# A helical minibinder on Hypoxic response protein 1

The binder covered a long surface on the archaeal Hypoxic response protein 1. At one end lay a hydrophobic stripe along the target's C-terminal helix, in the middle a largely nonpolar helical face, and at the other end a patch of loops and strands bearing lysine and arginine. The 67-residue binder laid two helices along the nonpolar regions and placed their connecting loop on the basic patch.

Target sequence: MKLPPVKEAMRKSVSILGVDSTIEDAAKLMVEEDTRTIIVNNKIGNPMGLVTGGDVVKAVAKKLSPKTKISELVSKELISVDSEMDIIEAAGVMNEKGIKRLAVTDNGKLSGILSTKDVLRYSPQYIIEFSHTLDKLDGIIKKL

Starting binder: MESPEEIIENYFKKSKKIYNAYDKVQKSPNGNFMSDEVHEVSKQYVEFLKSLNKKFSDVLEERKKKL

A model of the two together, with the target as the first chain:
């Protein structure tokens, strides 16, 4: 049975800010777009990292100014996977790297974000696919 | 070998345990990094999904032999 690809479980709506944005800009965008994750683009428009709600909370706890550049918070490593990678392999990558989120690319272009919770949320659909396949096979066997 | 019904039942039981364990470890302000507790739960979940996929494949192969 073919494993579901990442593109079926990922969130396709991606919030983006430029490198010159502030912590305040990030917090406002998170509220406005109801998200806890923002991709940060460099000046050329290429993804360079991400900022999470946890990063903003940590910045407030450290008493950083709301005008502080988000580049001071950005995770140094943006790990990406291809949209056709299976969700179990992608969960393995997150586990191996000790990270909760991956960027997802389609032909090298950002197409979404996958989290550990997205994999958990998608797993019932995998059971449904198995059950449907099994029912089809059993229906064929009966007709023989 | 486990019946399809037993495999599905064990999936729901294990998923509930994983969700409860994940909920107990709570989100921390670690940014994109897992805490040690989240990491351990995540390892168990990945191993479980791999095992589930193998069991599904075995069941489907057994049925195909009857064609």

All structures and changes in binding described here were computed, not measured. In each round, a script mutated the parent sequence, meaning the best design up to that point. Mutations always refer to the binder, and target residues are identified as such.

## The second helix and its hydrophobic partners

Round 1 introduced V59F+K64V, and the design ranked far worse. In the binder's second helix, V59 had rested against target F130, and K64 against target L137. The variant could not be placed reliably on the target, so the effects of the larger ring and the shorter, branched side chain remained unclear.

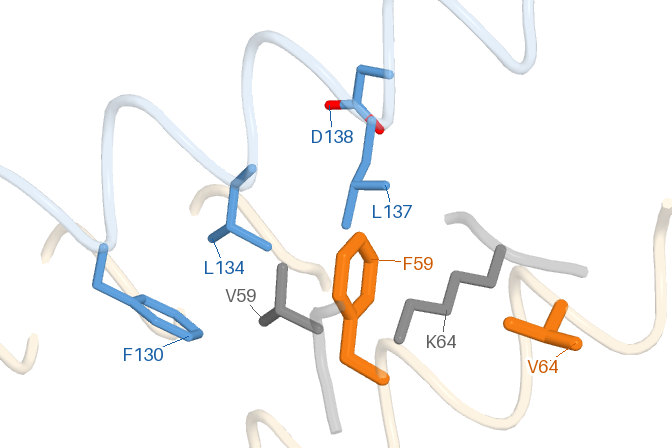
V59F+K64V is shown with target F130, L134, L137 and D138, with old side chains gray, new ones orange and target residues blue. Only one of the repeated predictions is pictured each time, with dashes for its possible hydrogen bonds; the text follows the consensus of the predictions, so the two can differ.

With L49Y+L52F in round 2, the modelled interaction became much weaker. These mid-helix leucines had met target I88 and Y126, respectively. Aromatic rings may have been too bulky at one or both sites, although no dependable structure emerged to show a clash.

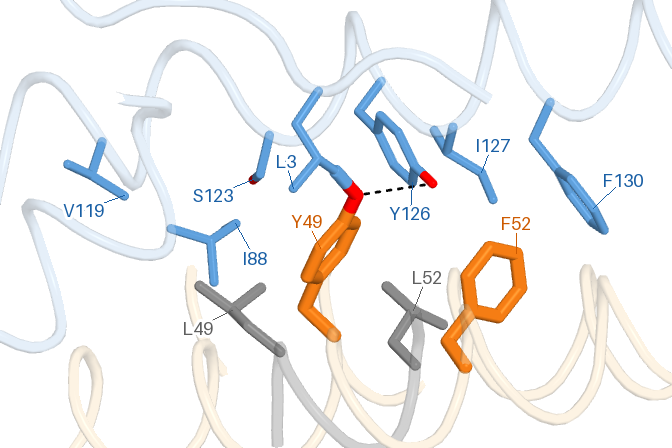
L49Y+L52F is shown with target L3, I88, V119, S123, Y126, I127 and F130.

R63Y, alone in round 3, ranked far worse. The arginine had lain along target L134, L137 and I141 while forming a salt bridge with target D138. Tyrosine offered neither its charge nor its flexibility, but the variant's binding mode was too uncertain to establish what mattered in this parent sequence.

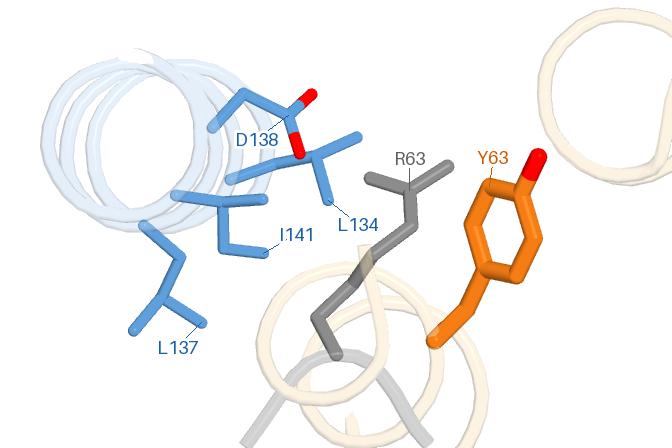
R63Y is laid onto the earlier design's pose, beside target L134, L137, D138 and I141.

## The connecting loop and its flanks

Round 4 combined G31E+F33W+Y45E and greatly weakened the modelled interaction. In the loop, G31 had made a backbone hydrogen bond to target K100, and F33 had touched target I99. In the second helix, Y45 had contacted target L120 and hydrogen-bonded to target S123. A charge beside that leucine was plausibly costly, but the prediction gave no reliable complex and no mutation could be singled out.

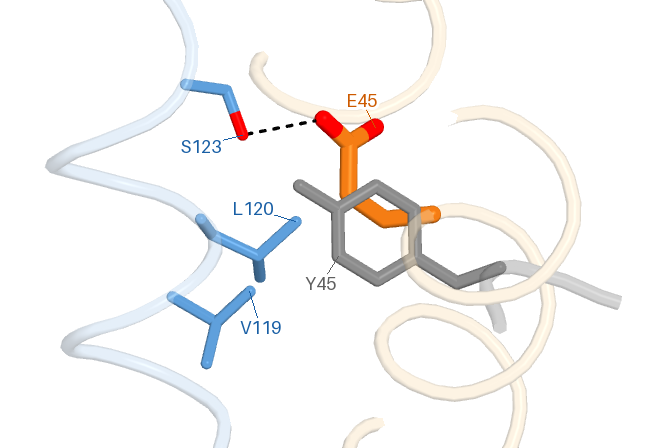
Y45E is shown with target V119, L120 and S123.

S28D left the ranking essentially unchanged in round 5 and was not kept. Both serine and aspartate only grazed target K100, so the added charge in the loop found no firm partner. Elsewhere, binder H39 gained a hydrogen bond to target N95, without evident benefit.

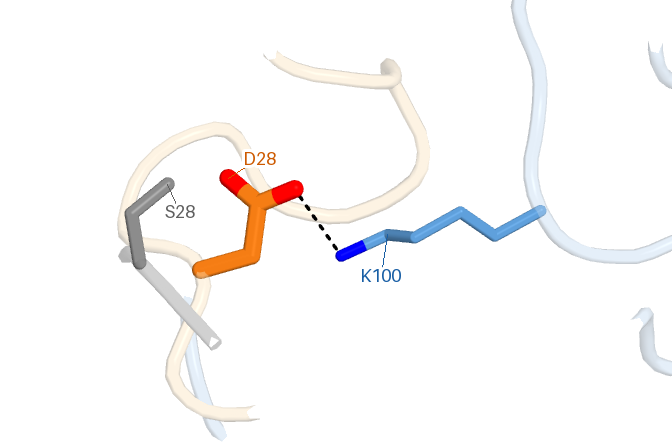
S28D is shown beside target K100.

In round 6, N30D+H39L ranked better and became the parent sequence. N30 had scarcely reached target K58, whereas D30 formed salt bridges with target K100 and R101 and backbone hydrogen bonds with target T52 and G54. In the second helix, L39 stayed against target N95 but lacked the histidine's hydrogen bond. Pairing an acid with the basic patch was a plausible source of the gain, although neither mutation was tested alone.

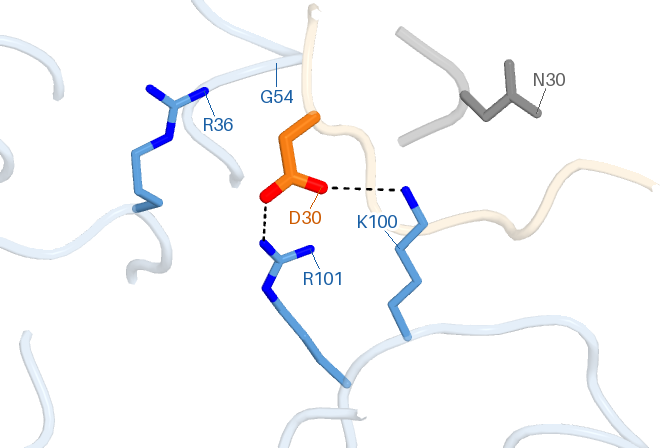
N30D is shown with target R36, G54, K100 and R101, with the old binder laid onto the new pose.

Round 7 brought Q26D+F33E+Y45L, and the modelled interaction grew much stronger. D26 turned a hydrogen bond with target K100 into a salt bridge. E33 gave up the phenylalanine's contacts with target E77 and I99 and merely skirted the surface. L45 remained against target V119 and L120, without the tyrosine's hydrogen bond to target S123.

The first helix also changed partners: F12 gained target P124, I127 and I128, while binder P4, Y11 and Y22 lost some interactions. Better charge matching and a resettled helix may both have contributed. All three mutations were carried forward.

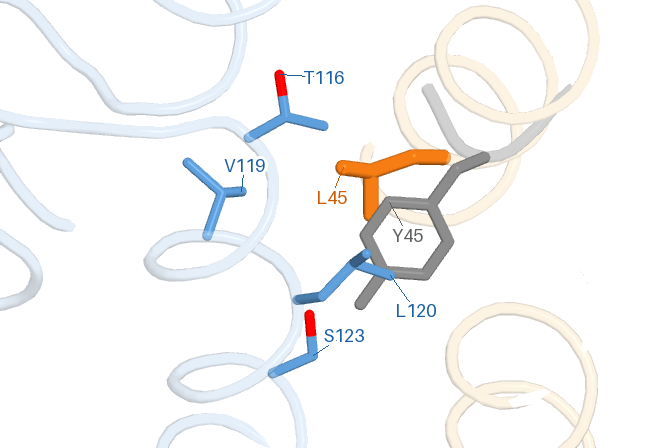
Y45L is shown with target T116, V119, L120 and S123.

S15T+D30Q+G31E ranked about level with the parent sequence in round 8 and was set aside. In the first helix, T15 settled against target P124, which serine had only brushed. D30 had by then paired with target R36, and Q30 kept that contact without the salt bridge. E31 formed a salt bridge with target K58 but also approached the like charge of target D55. These gains and losses may have cancelled.

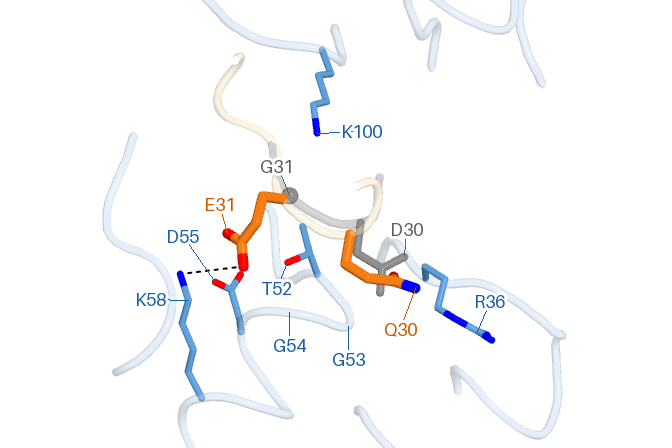
D30Q+G31E is shown with target R36, T52, G53, G54, D55, K58 and K100.

## Along the target's C-terminal helix

Round 9 tested Y22F+L39R+R63K, with no appreciable change in rank, and the parent sequence stayed. F22 touched target T116 and L120 just as tyrosine had, and K63 preserved the salt bridge to target D138. Both appeared to conserve the useful chemistry. R39 added hydrogen bonds to the target backbone at N95 and E96, but the combination showed no net benefit.

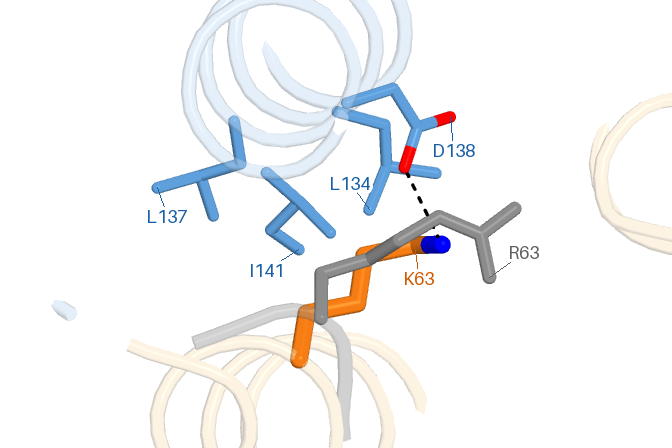
R63K is shown with target L134, L137, D138 and I141.

The modelled interaction held steady with N53H+V59A+R63K in round 10, and these mutations were not retained. Like asparagine, H53 contacted target L3 and hydrogen-bonded to target Y126. The smaller A59 still reached target F130 and L134, and K63 again paired with target D138. Each replacement seemed able to do its predecessor's job.

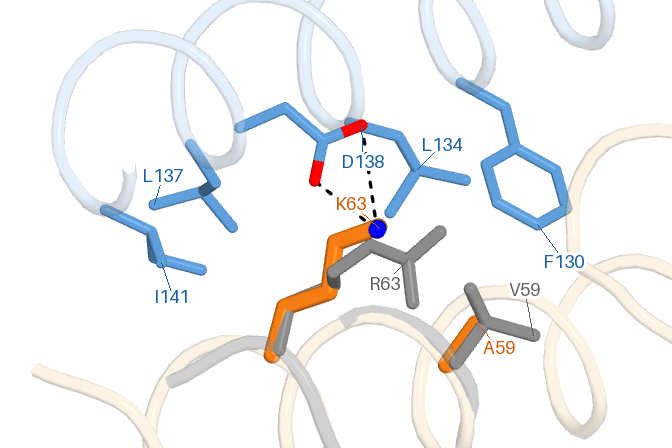
R63K+V59A is shown with target F130, L134, L137, D138 and I141.

In round 11, S15M+V59F+R63W ranked about the same and was not adopted. M15 reached target S123 and I127, while F59 kept target L134 and exchanged target F130 for L137. W63 lost the salt bridge but lay against target L137, I140 and I141, so nonpolar contact may have compensated. Aromatic residues at binder positions 59 and 63 had accompanied large losses in rounds 1 and 3, suggesting that their effects depended on the surrounding sequence.

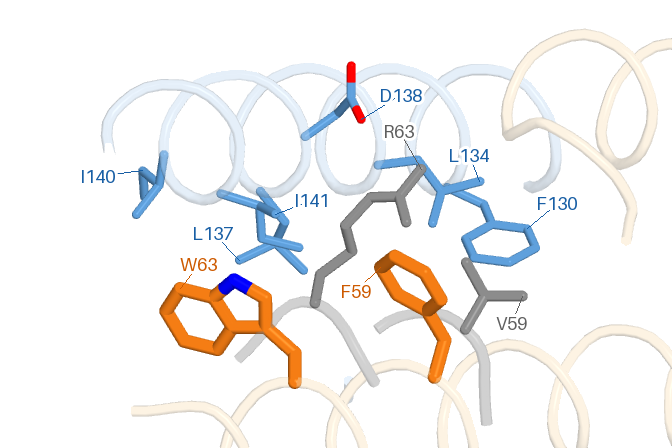
R63W+V59F is shown with target F130, L134, L137, D138, I140 and I141.

## The two ends of the interface

Y22L+D23E+M34Q ranked far worse in round 12. In the loop, M34 had nestled among target M94, G98, I99 and K100, with a backbone-to-backbone hydrogen bond to G98. Glutamine instead bonded to the target backbone at K97 and G98 and lost most of that packing. L22 exchanged target L120 for K117, E23 kept the salt bridge to target K117, and binder F12 lost its hold on target P124, I127 and I128. Reduced hydrophobic contact was a likely cause, though it could not be assigned to one mutation.

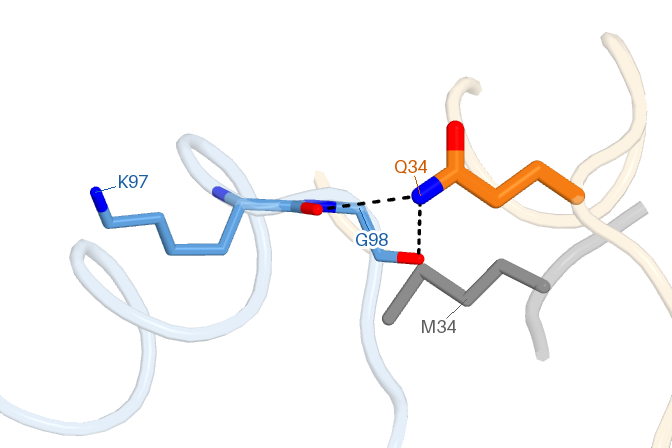
M34Q is shown with target K97 and G98, with the old binder laid onto the new pose.

Round 13, L45V+R63H+L67T, made little difference to the modelled interaction and left the parent sequence in place. V45 kept target L120 but lost target V119. H63 touched target L137 and formed no salt bridge, while T67 let go of target I140 and I141. New contacts, including a hydrogen bond from binder S15 to target S123, may have compensated, or the binder's tail may have contributed little in this background.

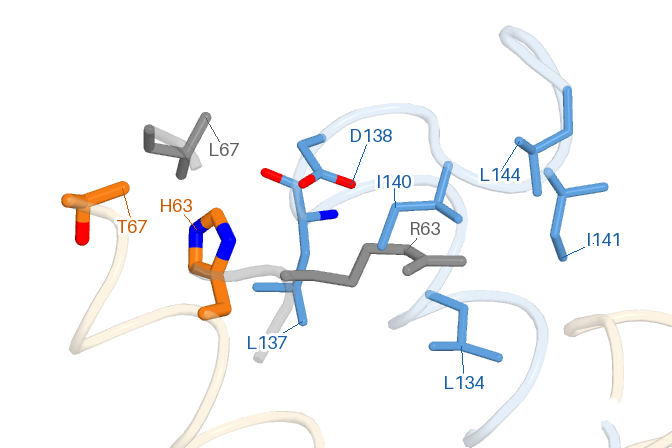
R63H+L67T is shown with target L134, L137, D138, I140, I141 and L144.

The ranking hardly moved with D23E+D30G+E33A in round 14, and none was kept. E23 maintained the salt bridge to target K117, and A33 stayed as peripheral as glutamate had been. G30 lost the salt bridge to target R36 but made a backbone hydrogen bond to target T52. The acids at binder positions 30 and 33 thus seemed dispensable in this setting, where D26 was still present.

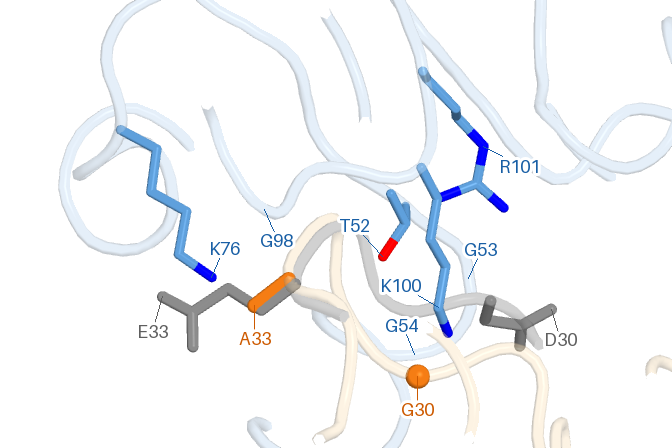
D30G+E33A is shown with target T52, G53, G54, K76, G98, K100 and R101.

## The first helix, the loop and the central face

Round 15 changed a single residue, Y11A, which strengthened the modelled interaction and entered the parent sequence. Both tyrosine and alanine touched target I127 from the first helix, so the contacts did not explain the gain. Alanine's preference for helices, or relief of crowding, may have helped.

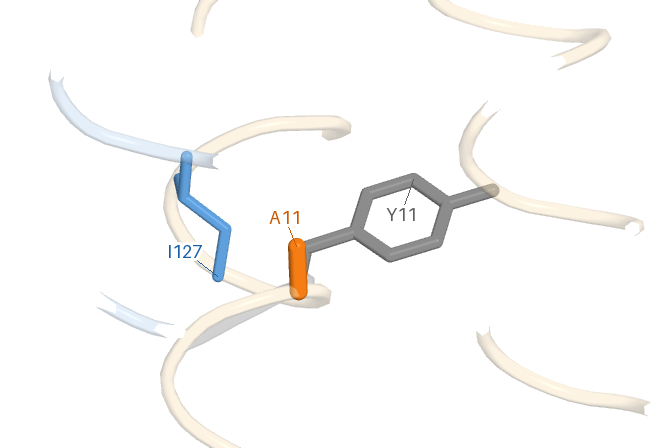
Y11A is shown beside target I127.

N32M ranked on a par with the parent sequence in round 16 and was not carried forward. Methionine kept target L50 and added target L78 and I99, but the asparagine's hydrogen bond to the backbone of target R101 disappeared, as did the bond from binder G31 to target K100. Position 32 retained its own backbone pairing with target K100. Extra packing apparently balanced the lost polar contacts.

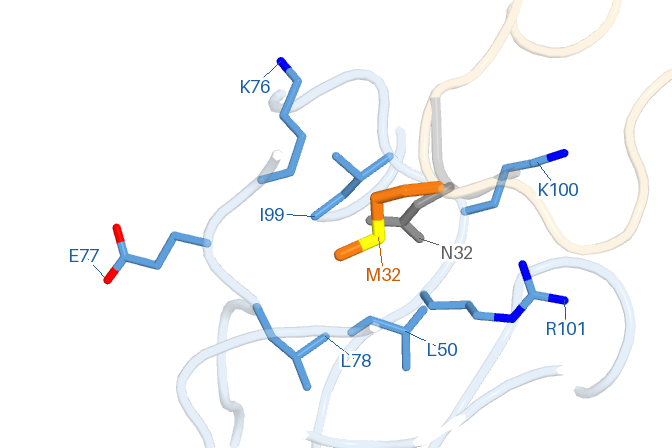
N32M is shown with target L50, K76, E77, L78, I99, K100 and R101.

In round 17, A11M+I18Y ranked worse. M11 reached target F130 as well as I127, but Y18 made only glancing contact with target L120, against which isoleucine had sat. Either that loss or the return of bulk at position 11 could have been responsible, and the latter would agree with round 15.

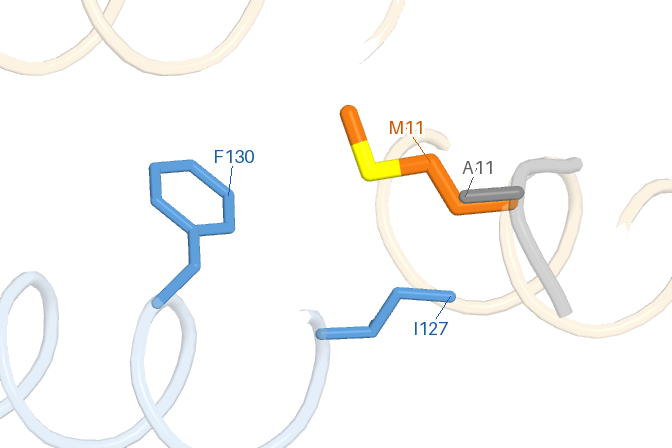
A11M is shown with target I127 and F130.

The modelled interaction weakened with P4G+V38F+L45V in round 18. G4 nearly lost the proline's contact with target L134, and V45 lost target V119, while the larger F38 gained packing against target K100 and T116. The first helix acquired hydrogen bonds but shed other interactions, including the salt bridge from D23 to target K117. Because L45V had been tolerated in round 13, the other mutations or their combination with it seemed likelier causes.

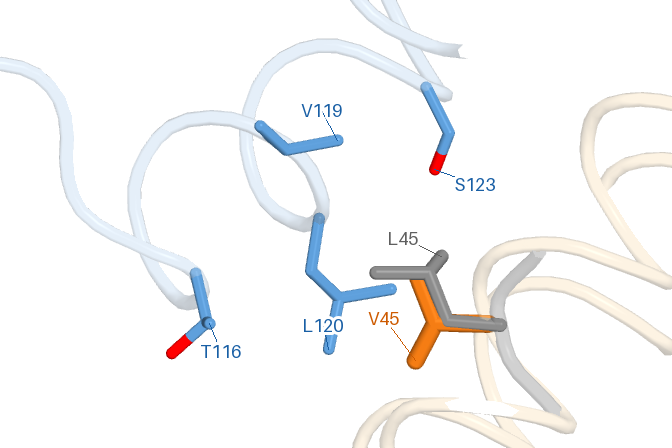
L45V is shown with target T116, V119, L120 and S123.

L52M, in round 19, ranked much the same and was not kept. Methionine lay against target Y126 and I127 just as leucine had, suggesting that either nonpolar side chain suited this site on the second helix.

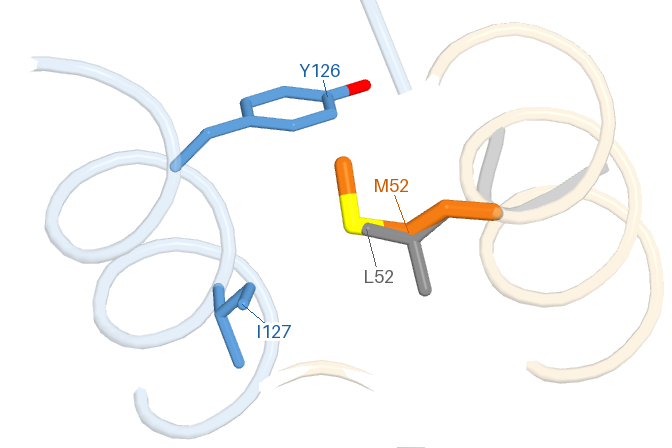
L52M is shown with target Y126 and I127.

## The interface as a whole

The best design was the parent sequence established in round 15. It carried Y11A+Q26D+N30D+F33E+H39L+Y45L and ranked far better than the starting binder.

Final binder: MESPEEIIENAFKKSKKIYNAYDKVDKSPDGNEMSDEVLEVSKQLVEFLKSLNKKFSDVLEERKKKL

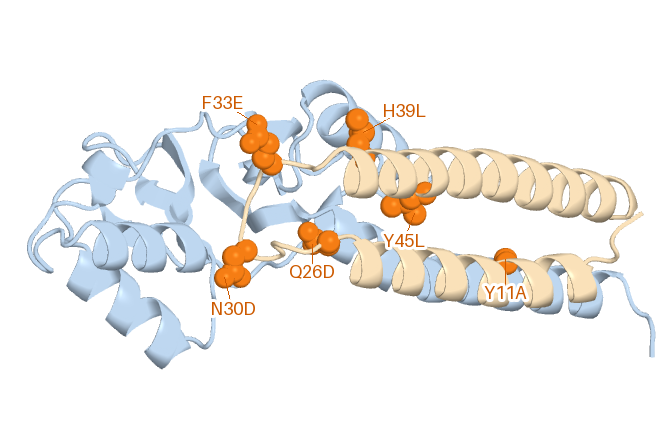
The whole final complex is shown with the target pale blue, the binder pale orange and side chains that differ from the start as orange spheres.

The predictions favored a continuous nonpolar face against the target's helices. Binder F12, L52, F56 and L60 covered the stripe from target P124 to L134, binder I18, Y22 and L45 gathered around target L120, and binder V46 and L49 met target A91 and I88. Larger side chains were not consistently better: alanine outranked tyrosine at position 11, and leucine replaced tyrosine at position 45 as part of the largest gain.

At the basic patch, the predictions favored acids within reach of a partner, as with binder D23 at target K117 and binder D26 at target K100. Additional loop acids appeared optional. The loop was also held by backbone hydrogen bonds from G31, N32 and M34, and by the nonpolar side chain of M34 beside target M94 and I99. Binder position 53 accepted asparagine or histidine as a hydrogen-bond partner for target Y126, while the tolerance of binder positions 59 and 63 appeared to depend on context.

The predictions argued against tyrosine at binder position 63 in the starting sequence. With less certainty, because these mutations came in groups, they also disfavored a charge at position 45, a polar replacement for M34, and aromatic bulk at positions 18, 38, 49 and 52.